# Side-chain replacements in a nanobody against UPF0102 protein A2Y22_02445

The surface covered by this nanobody lay on UPF0102 protein A2Y22_02445 from Eubacteriales. It comprised a helix bearing several basic side chains, the loop that followed it, and phenylalanines on nearby strands.

Target sequence: MNKRKIGGEAEEVAAKYLESKGYKIVEKNYNCSFGEIDIIARKDGFFIFIEVKYRRDLSYGYPVEAVTYSKQKVIRKVATLYIKHKNLIFEKNFRFDVVGILGELEFPTISLIENAF

Starting nanobody: QVQLQESGGGLVQAGGSLRLSCAASGTIFSTNAVGWYRQAPGKEREFVATISLIGNTRYADSVKGRFTISRDNAKNTVYLQMNSLKPEDTAVYYCAVFIVDESTVLRIIVYWGQGTQVTVSS

The predicted pose of the binder on its target:
Amino acid sequence: MNKRKIGGEAEEVAAKYLESKGYKIVEKNYNCSFGEIDIIARKDGFFIFIEVKYRRDLSYGYPVEAVTYSKQKVIRKVATLYIKHKNLIFEKNFRFDVVGILGELEFPTISLIENAF
Amino acid sequence: QVQLQESGGGLVQAGGSLRLSCAASGTIFSTNAVGWYRQAPGKEREFVATISLIGNTRYADSVKGRFTISRDNAKNTVYLQMNSLKPEDTAVYYCAVFIVDESTVLRIIVYWGQGTQVTVSS
């Protein structure tokens, strides 16, 4: 199974999990020349940019890896461009969340870190 | 420092037209969303129109179909074409630019022009 197919399946798992937590999905897989954002959603007056992290390895039970500082800067730049392109002038609150997915996608362990960075 | 200067206001009869201009230095309009707001005496400042970085527009319902926002990036100028003017359009019109602040908390900061008076007589 190639990495793009697995990544797409992991993002669908994340999207369904987020919906079960009251998130309203606005867009998936936003790309621009600076990088990408996996999921964009709304909840409780927030406009939320979401990074999905997936690991299959269950042998250590390690928590999902934190988003690197370099990746955080990329995500912030892409989010800024999204705000400008979509003209989100009425949105008052923005934040960045991380969804961590561990294990087999049929039986995943999912964690949500709100306001992760 | 962001400096915005509106022009083109004045007195016009109902049914008439005016074109407002907003000029700025540098490239502020080519890299940010821009808008027009208005404020009648004793009322809160209200949204009129906005144009995004890539040219997508949005209008208040009260002006939709009558007003058109546009941008000339080469001149770093934004326009508001106002047609079929009504007495209720009488207000001070403000140009606005929307700066995305990338500090710890991602947010939008609004910078305002000085305003230009539009008066529509019946």
């Amino acid at each position: 199974m190639n990495k793009r197919k697995i990544g797409g399946e992991a993002e669908e798992v994340a999207a369904k999990y987020l919906e079960s937590k009251g998130y309203k999905i606005v867009e998936k897989n936003y790309n621009c020349s600076f990088g990408e954002i996996d999921i964009i959603a709304r909840k409780d007056g927030f406009f939320i940019f979401i990074e999905v992290k997936y690991r299959r390895d269950l042998s250590y039970g390690y928590p999902v890896e934190a988003v690197t500082y370099s990746k955080q800067k990329v995500i912030r730049k892409v989010a800024t461009l999204y705000i400008k392109h979509k003209n989100l002038i009425f949105e008052k609150n923005f934040r960045f969340d991380v969804v961590g997915i561990l294990g087999e996608l049929e039986f995943p362990t999912i964690s949500l870190i709100e306001n992760a960075f | 420092q962001v400096q915005l200067q509106e022009s083109g206001g004045g007195l016009v009869q109902a049914g008439g037209s005016l074109r407002l201009s907003c000029a700025a230095s540098g490239t502020i309009f080519s890299t940010n969303a821009v808008g027009w707001y208005r404020q009648a005496p004793g009322k809160e400042r209200e949204f009129v129109a906005t144009i995004s970085l890539i040219g997508n527009t949005r209008y208040a319902d009260s002006v939709k179909g009558r007003f058109t926002i546009s941008r000339d990036n080469a001149k770093n100028t934004v326009y508001l074409q106002m047609n079929s003017l009504k007495p209720e359009d009488t207000a001070v019109y403000y140009c606005a630019v929307f700066i995305v602040d990338e500090s710890t908390v991602l947010r939008i900061i609004v910078y305002w022009g000085q305003g230009t008076q539009v008066t529509v007589s019946s």

Every structure and binding outcome here came from computation rather than experiment. Numbering runs sequentially along each chain, not by an antibody scheme.

At the start, the binder's CDR1 met target K84, its CDR2 lay along the end of the helix and the loop, and its CDR3 spanned helix, loop and strands. Each mutant was made from the template, meaning the best design so far, and compared with it.

## L53I and T104R

Carrying L53I and T104R, the binder showed improved predicted binding over the starting template. In CDR2, I53 packed against target K84 and H85 as leucine had. In CDR3, T104 had only grazed target R76, whereas R104 made a backbone hydrogen bond to it. Either replacement could have been responsible, and both were carried forward.

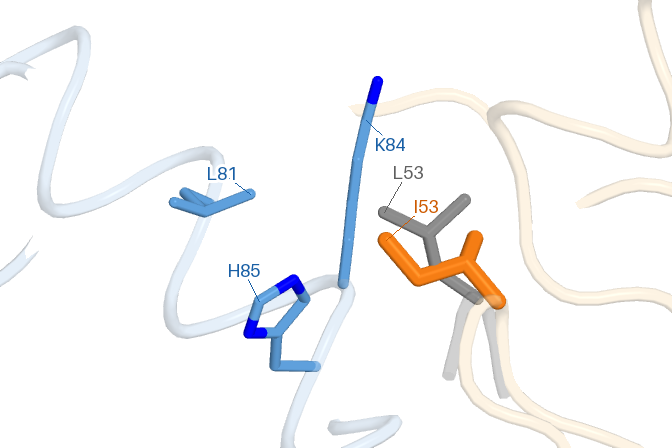
L53I beside target L81, K84 and H85, with the old side chain gray, the new one orange and target residues blue. The close-ups each come from a single predicted structure, whose polar contacts are dashed; the description keeps to bonds found in a majority of the models.

## F98W

The replacement F98W loosened the binder's modelled hold. Both rings at this CDR3 position rested on target I89, but binder L106 lost target F49 while other contacts formed. The larger indole may have shifted the fit, and it was not kept.

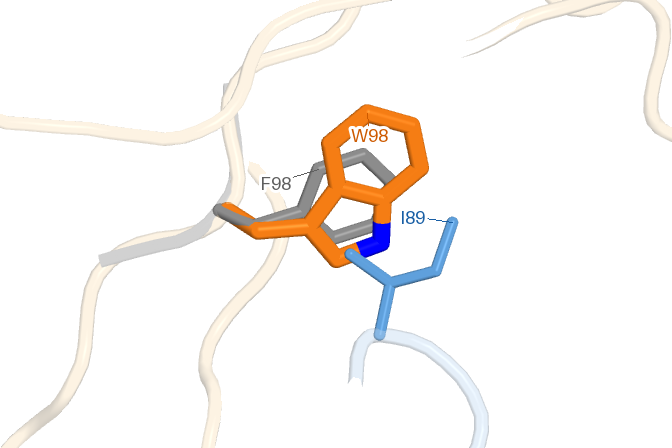
F98W beside target I89.

## S52L

With S52L, the binder was expected to bind far less tightly. S52 in CDR2 had sat against target N87, and the mutant could not be placed reliably. Leucine was possibly too bulky for that space.

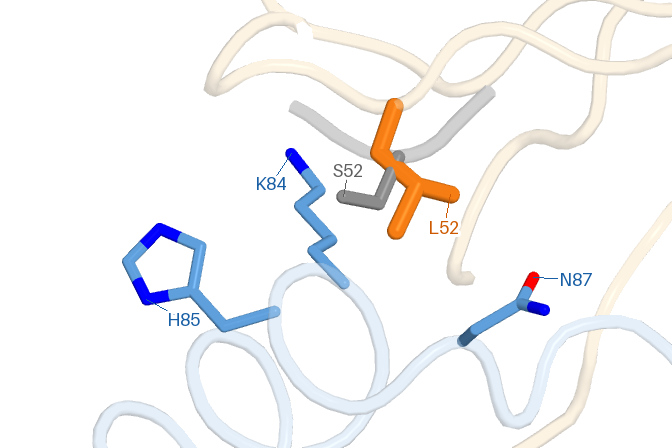
S52L with target K84, H85 and N87.

## T31G and S52I

With T31G and S52I in place, predicted binding was far weaker than the template's. G31 in CDR1 preserved the backbone hydrogen bond to target K84. I52 still met target N87, but binder T50 lost its hydrogen bond to that residue. This again suggested crowding at 52, although the glycine may have contributed.

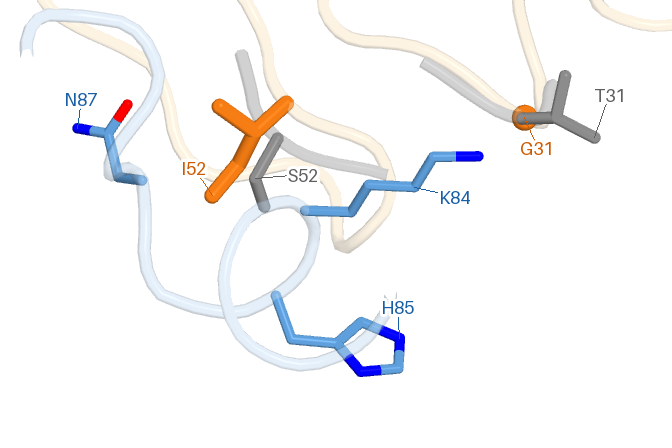
S52I and T31G with target K84, H85 and N87.

## S52T and E102G

The mutant with S52T and E102G was predicted to bind less tightly than the template. T52 reached target H85 as well as N87. In CDR3, E102 had brushed target R76, K77 and T80, and glycine brushed only R76. Even an extra methyl at 52 may have been unwelcome, but its effect was not isolated.

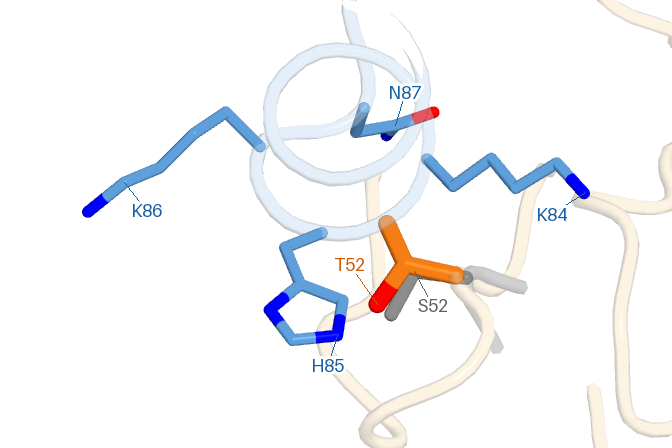
S52T among target K84, H85, K86 and N87.

## T50A and F98Y

Computationally, the binder carrying T50A and F98Y bound unfavorably compared with the template. T50 in CDR2 had hydrogen-bonded to target N87 and leaned on I89, while the shorter alanine hardly reached either. Y98 stayed against target I89. The cost could have come from the trimmed threonine or from the added tyrosine hydroxyl.

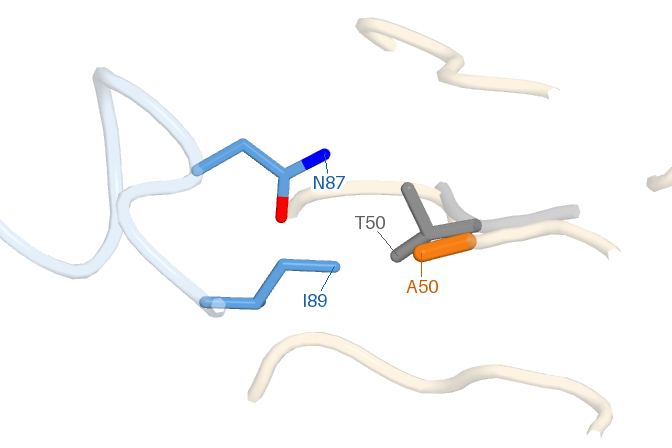
T50A beside target N87 and I89.

## F98L

Carrying F98L, the binder was greatly impaired in predicted binding relative to the template. F98 had covered target I89, and the leucine mutant found no dependable binding arrangement. Hydrophobicity alone seemed insufficient here, suggesting that the flat ring's shape mattered.

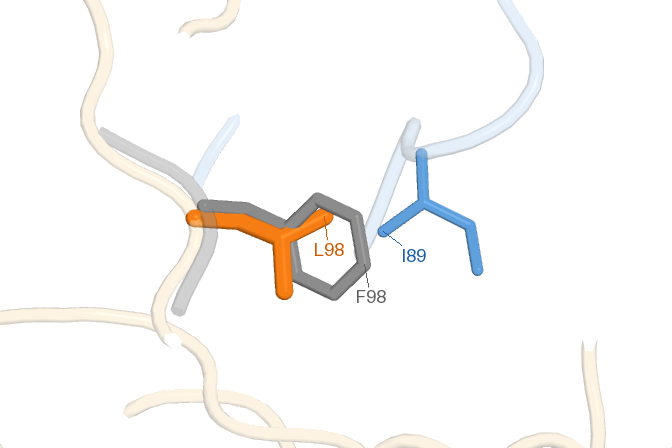
F98L beside target I89.

## R58I and E102D

Together, R58I and E102D tightened the binder's modelled hold. In CDR2, I58 kept arginine's contact with target F90 and added N87, while D102 remained peripheral, near target R76 and T80. Binder N56 gained a backbone hydrogen bond to target N87, and binder R104 lost its bond to target R76. An uncharged, hydrophobic side chain plausibly suited the F90 ring, though neither replacement was tested alone. Both entered the template.

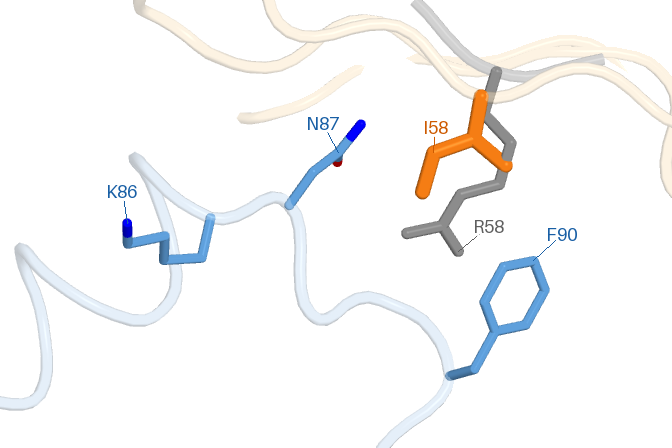
R58I with target K86, N87 and F90.

## S52G

With S52G, the binder was expected to bind more tightly. Glycine scarcely touched target N87, where serine had packed, and binder I58 lost its contact with N87 too. The contacts therefore did not explain the gain. Relief of crowding was a reasonable inference, since every mutant with a larger residue at 52 had fared worse. G52 was kept.

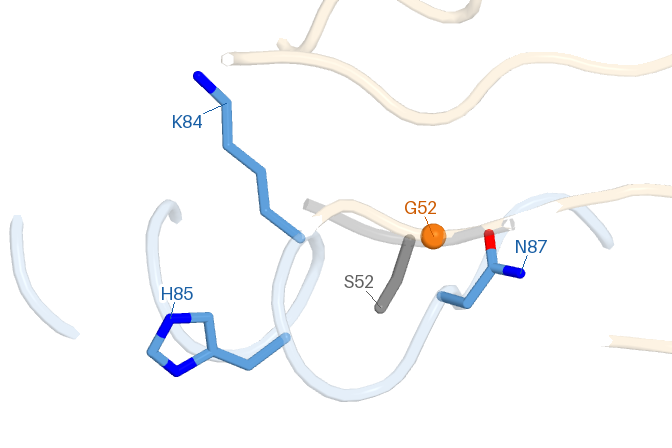
S52G with target K84, H85 and N87.

## L106F

With L106F in place, predicted binding was about the same as the template's. L106 in CDR3 had nestled among target F49, I83, F94 and F96. Phenylalanine exchanged F49 for target A79, and binder I108 lost target I89. This hydrophobic patch apparently accepted a ring without rewarding it, so leucine stayed.

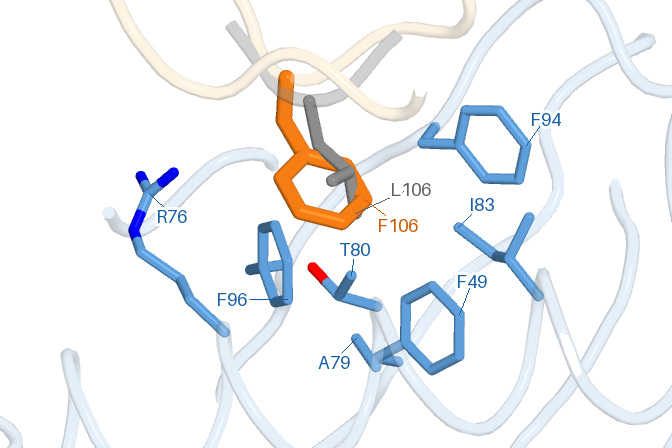
L106F among target F49, R76, A79, T80, I83, F94 and F96.

## A33R and L106Y

The mutant with A33R and L106Y was predicted to bind far less tightly than the template. A33 in CDR1 had lightly touched target N87 and I89, and L106 had occupied the hydrophobic patch. No trustworthy complex emerged. A long, charged arginine or a buried tyrosine hydroxyl could each have disrupted the fit.

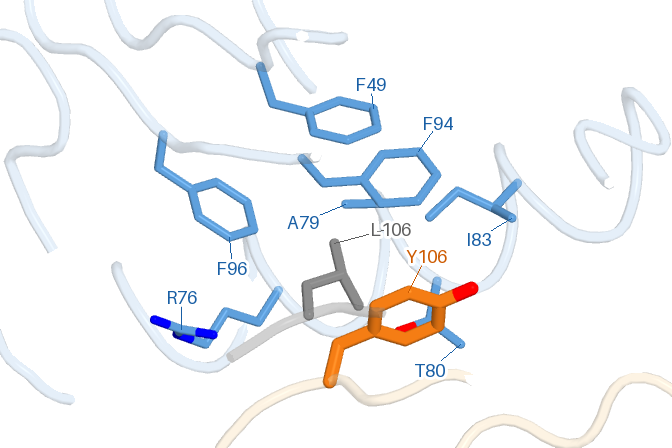
L106Y laid onto the earlier design's pose, with target F49, R76, A79, T80, I83, F94 and F96.

## N32L and F98G

Computationally, the binder carrying N32L and F98G bound very unfavorably compared with the template. In CDR1, L32 lost asparagine's faint contact with target K84, while in CDR3, G98 only skimmed target I89 and F90. Binder T31, F47 and T50 also lost contacts, although binder Y37 reached target F90. Removing the ring probably hollowed the interface, in keeping with F98L, but N32L could have shared the cost.

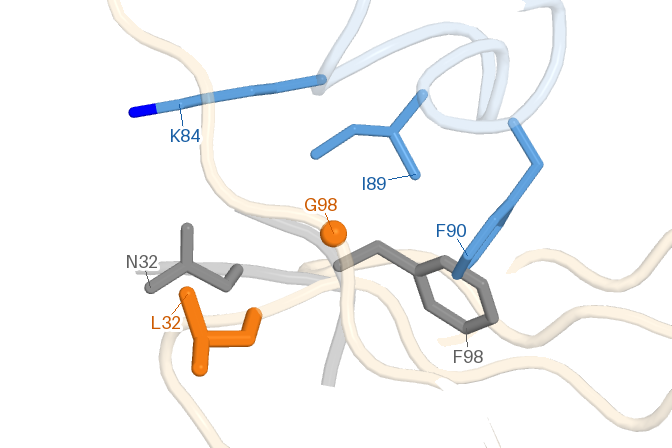
F98G and N32L with target K84, I89 and F90.

## R104L

Carrying R104L, the binder was essentially unchanged in predicted binding. R104 had by now only grazed target R76, and leucine made no lasting contact. The side chain seemed to matter little in this template, which retained arginine.

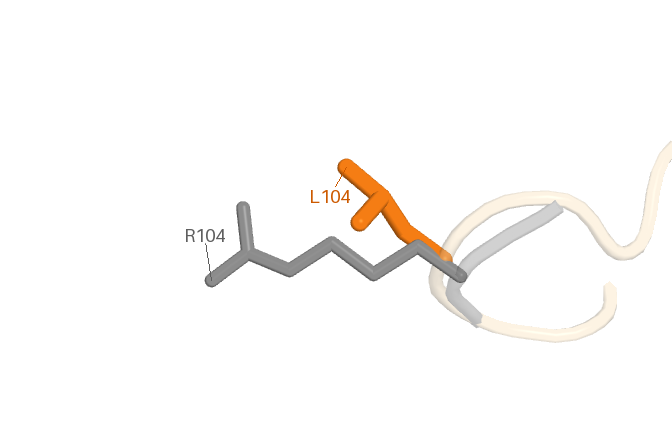
R104L, with no target residue close enough to be drawn.

## I54Y and I108F

The replacements I54Y and I108F greatly loosened the modelled hold. I54 in CDR2 had rested on target H85, and I108 in CDR3 had fitted among target I83, I89 and F94. The mutant's placement was uncertain, so overfilling by one or both rings remained a conjecture.

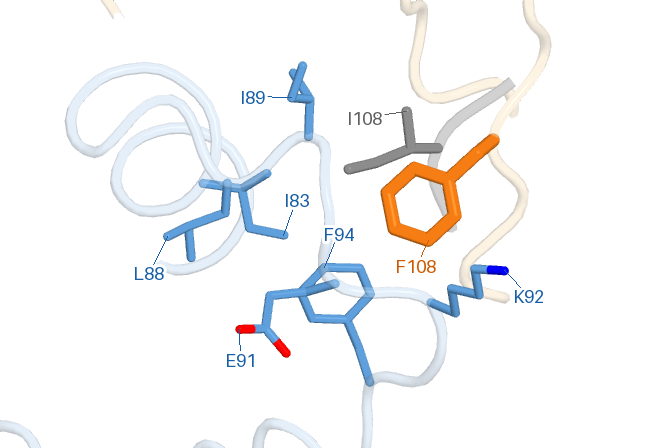
I108F laid onto the earlier design's pose, with target I83, L88, I89, E91, K92 and F94.

## N56L and V100F

With N56L and V100F, the binder was expected to bind far less tightly. N56 in CDR2 had hydrogen-bonded to the backbone of target H85 and, through its own backbone, to target N87. V100 in CDR3 had lain against target T80, I83 and K84. The mutant gave no reliable complex. Leucine's side chain lacked the amide needed for the first bond, and phenylalanine may have been too large against the helix.

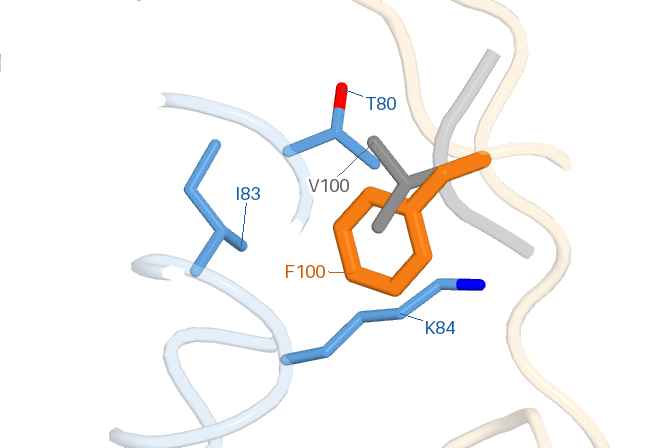
V100F beside target T80, I83 and K84.

## T50S

With T50S in place, computed binding roughly matched the template's. T50 had packed against target I89 in this template, whereas serine hydrogen-bonded to target N87, which binder I58 also touched again. These gains may have offset the missing methyl. Threonine stayed.

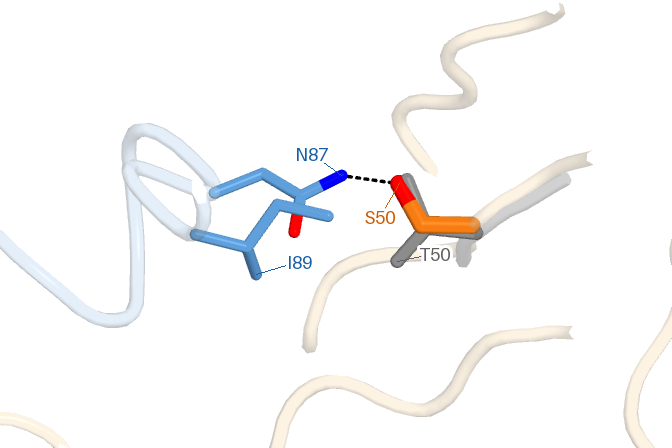
T50S beside target N87 and I89.

## I53D and V100A

The mutant with I53D and V100A was predicted to bind far less tightly than the template. I53 had covered target K84 and H85, and V100 target T80, I83 and K84, but the mutant could not be positioned with confidence. Both replacements removed nonpolar surface facing the helix, a loss that any attraction between aspartate and lysine apparently failed to repay.

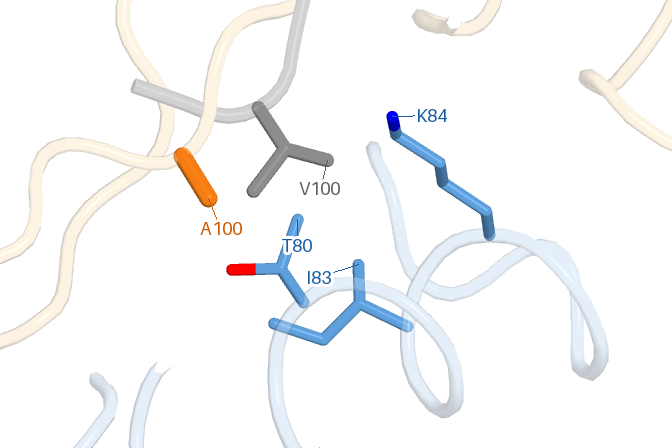
V100A beside target T80, I83 and K84.

## T50I and D102I

Computationally, the binder carrying T50I and D102I bound much less favorably than the template. I50 still met target I89, and I102, like aspartate, hardly reached target R76 and T80. However, binder I58 lost target F90, and binder I108 lost target I83. Extra bulk at 50 may have displaced the binder, though D102I could not be excluded.

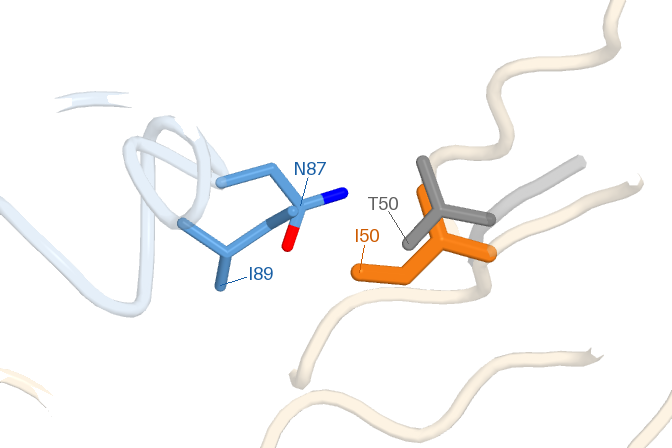
T50I beside target N87 and I89.

## N32R

Carrying N32R, the binder was impaired in predicted binding relative to the template. Where asparagine had brushed target K84, arginine brought a second positive charge close, and binder T31 lost its backbone hydrogen bond to that lysine. Repulsion was a likely cause, and asparagine stayed.

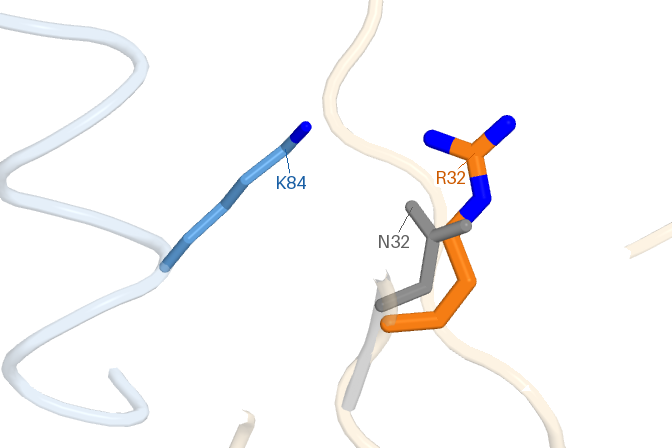
N32R beside target K84.

## The resulting design

The best design combined S52G, L53I, R58I, E102D and T104R. Its predicted binding was far better than the starting nanobody's, and its interface was modelled with confidence.

Final sequence: QVQLQESGGGLVQAGGSLRLSCAASGTIFSTNAVGWYRQAPGKEREFVATIGIIGNTIYADSVKGRFTISRDNAKNTVYLQMNSLKPEDTAVYYCAVFIVDDSRVLRIIVYWGQGTQVTVSS

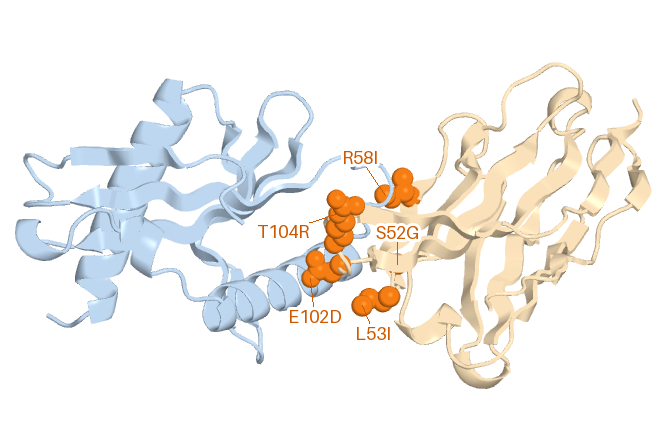
The whole final complex, with the target pale blue, the binder pale orange and side chains that differ from the start as orange spheres.

## What this target wanted from a binder

The predictions favored a closely fitted hydrophobic CDR3: phenylalanine at 98 on target I89, valine at 100 against the helix, leucine or phenylalanine at 106 in the aromatic patch, and isoleucine at 108 among target I83, I89 and F94. Support for V100 and I108 came only from contacts and paired replacements.

In CDR2, they favored glycine at 52, threonine or serine at 50, and isoleucines at 53, 54 and 58, the last joining framework F47 on target F90. Binder T31 and N56 supplied hydrogen bonds, while 102 and 104 stayed peripheral.

The predictions argued against enlarging binder position 52, exchanging F98 for a larger or smaller residue, and placing a positive charge at 32 beside target K84.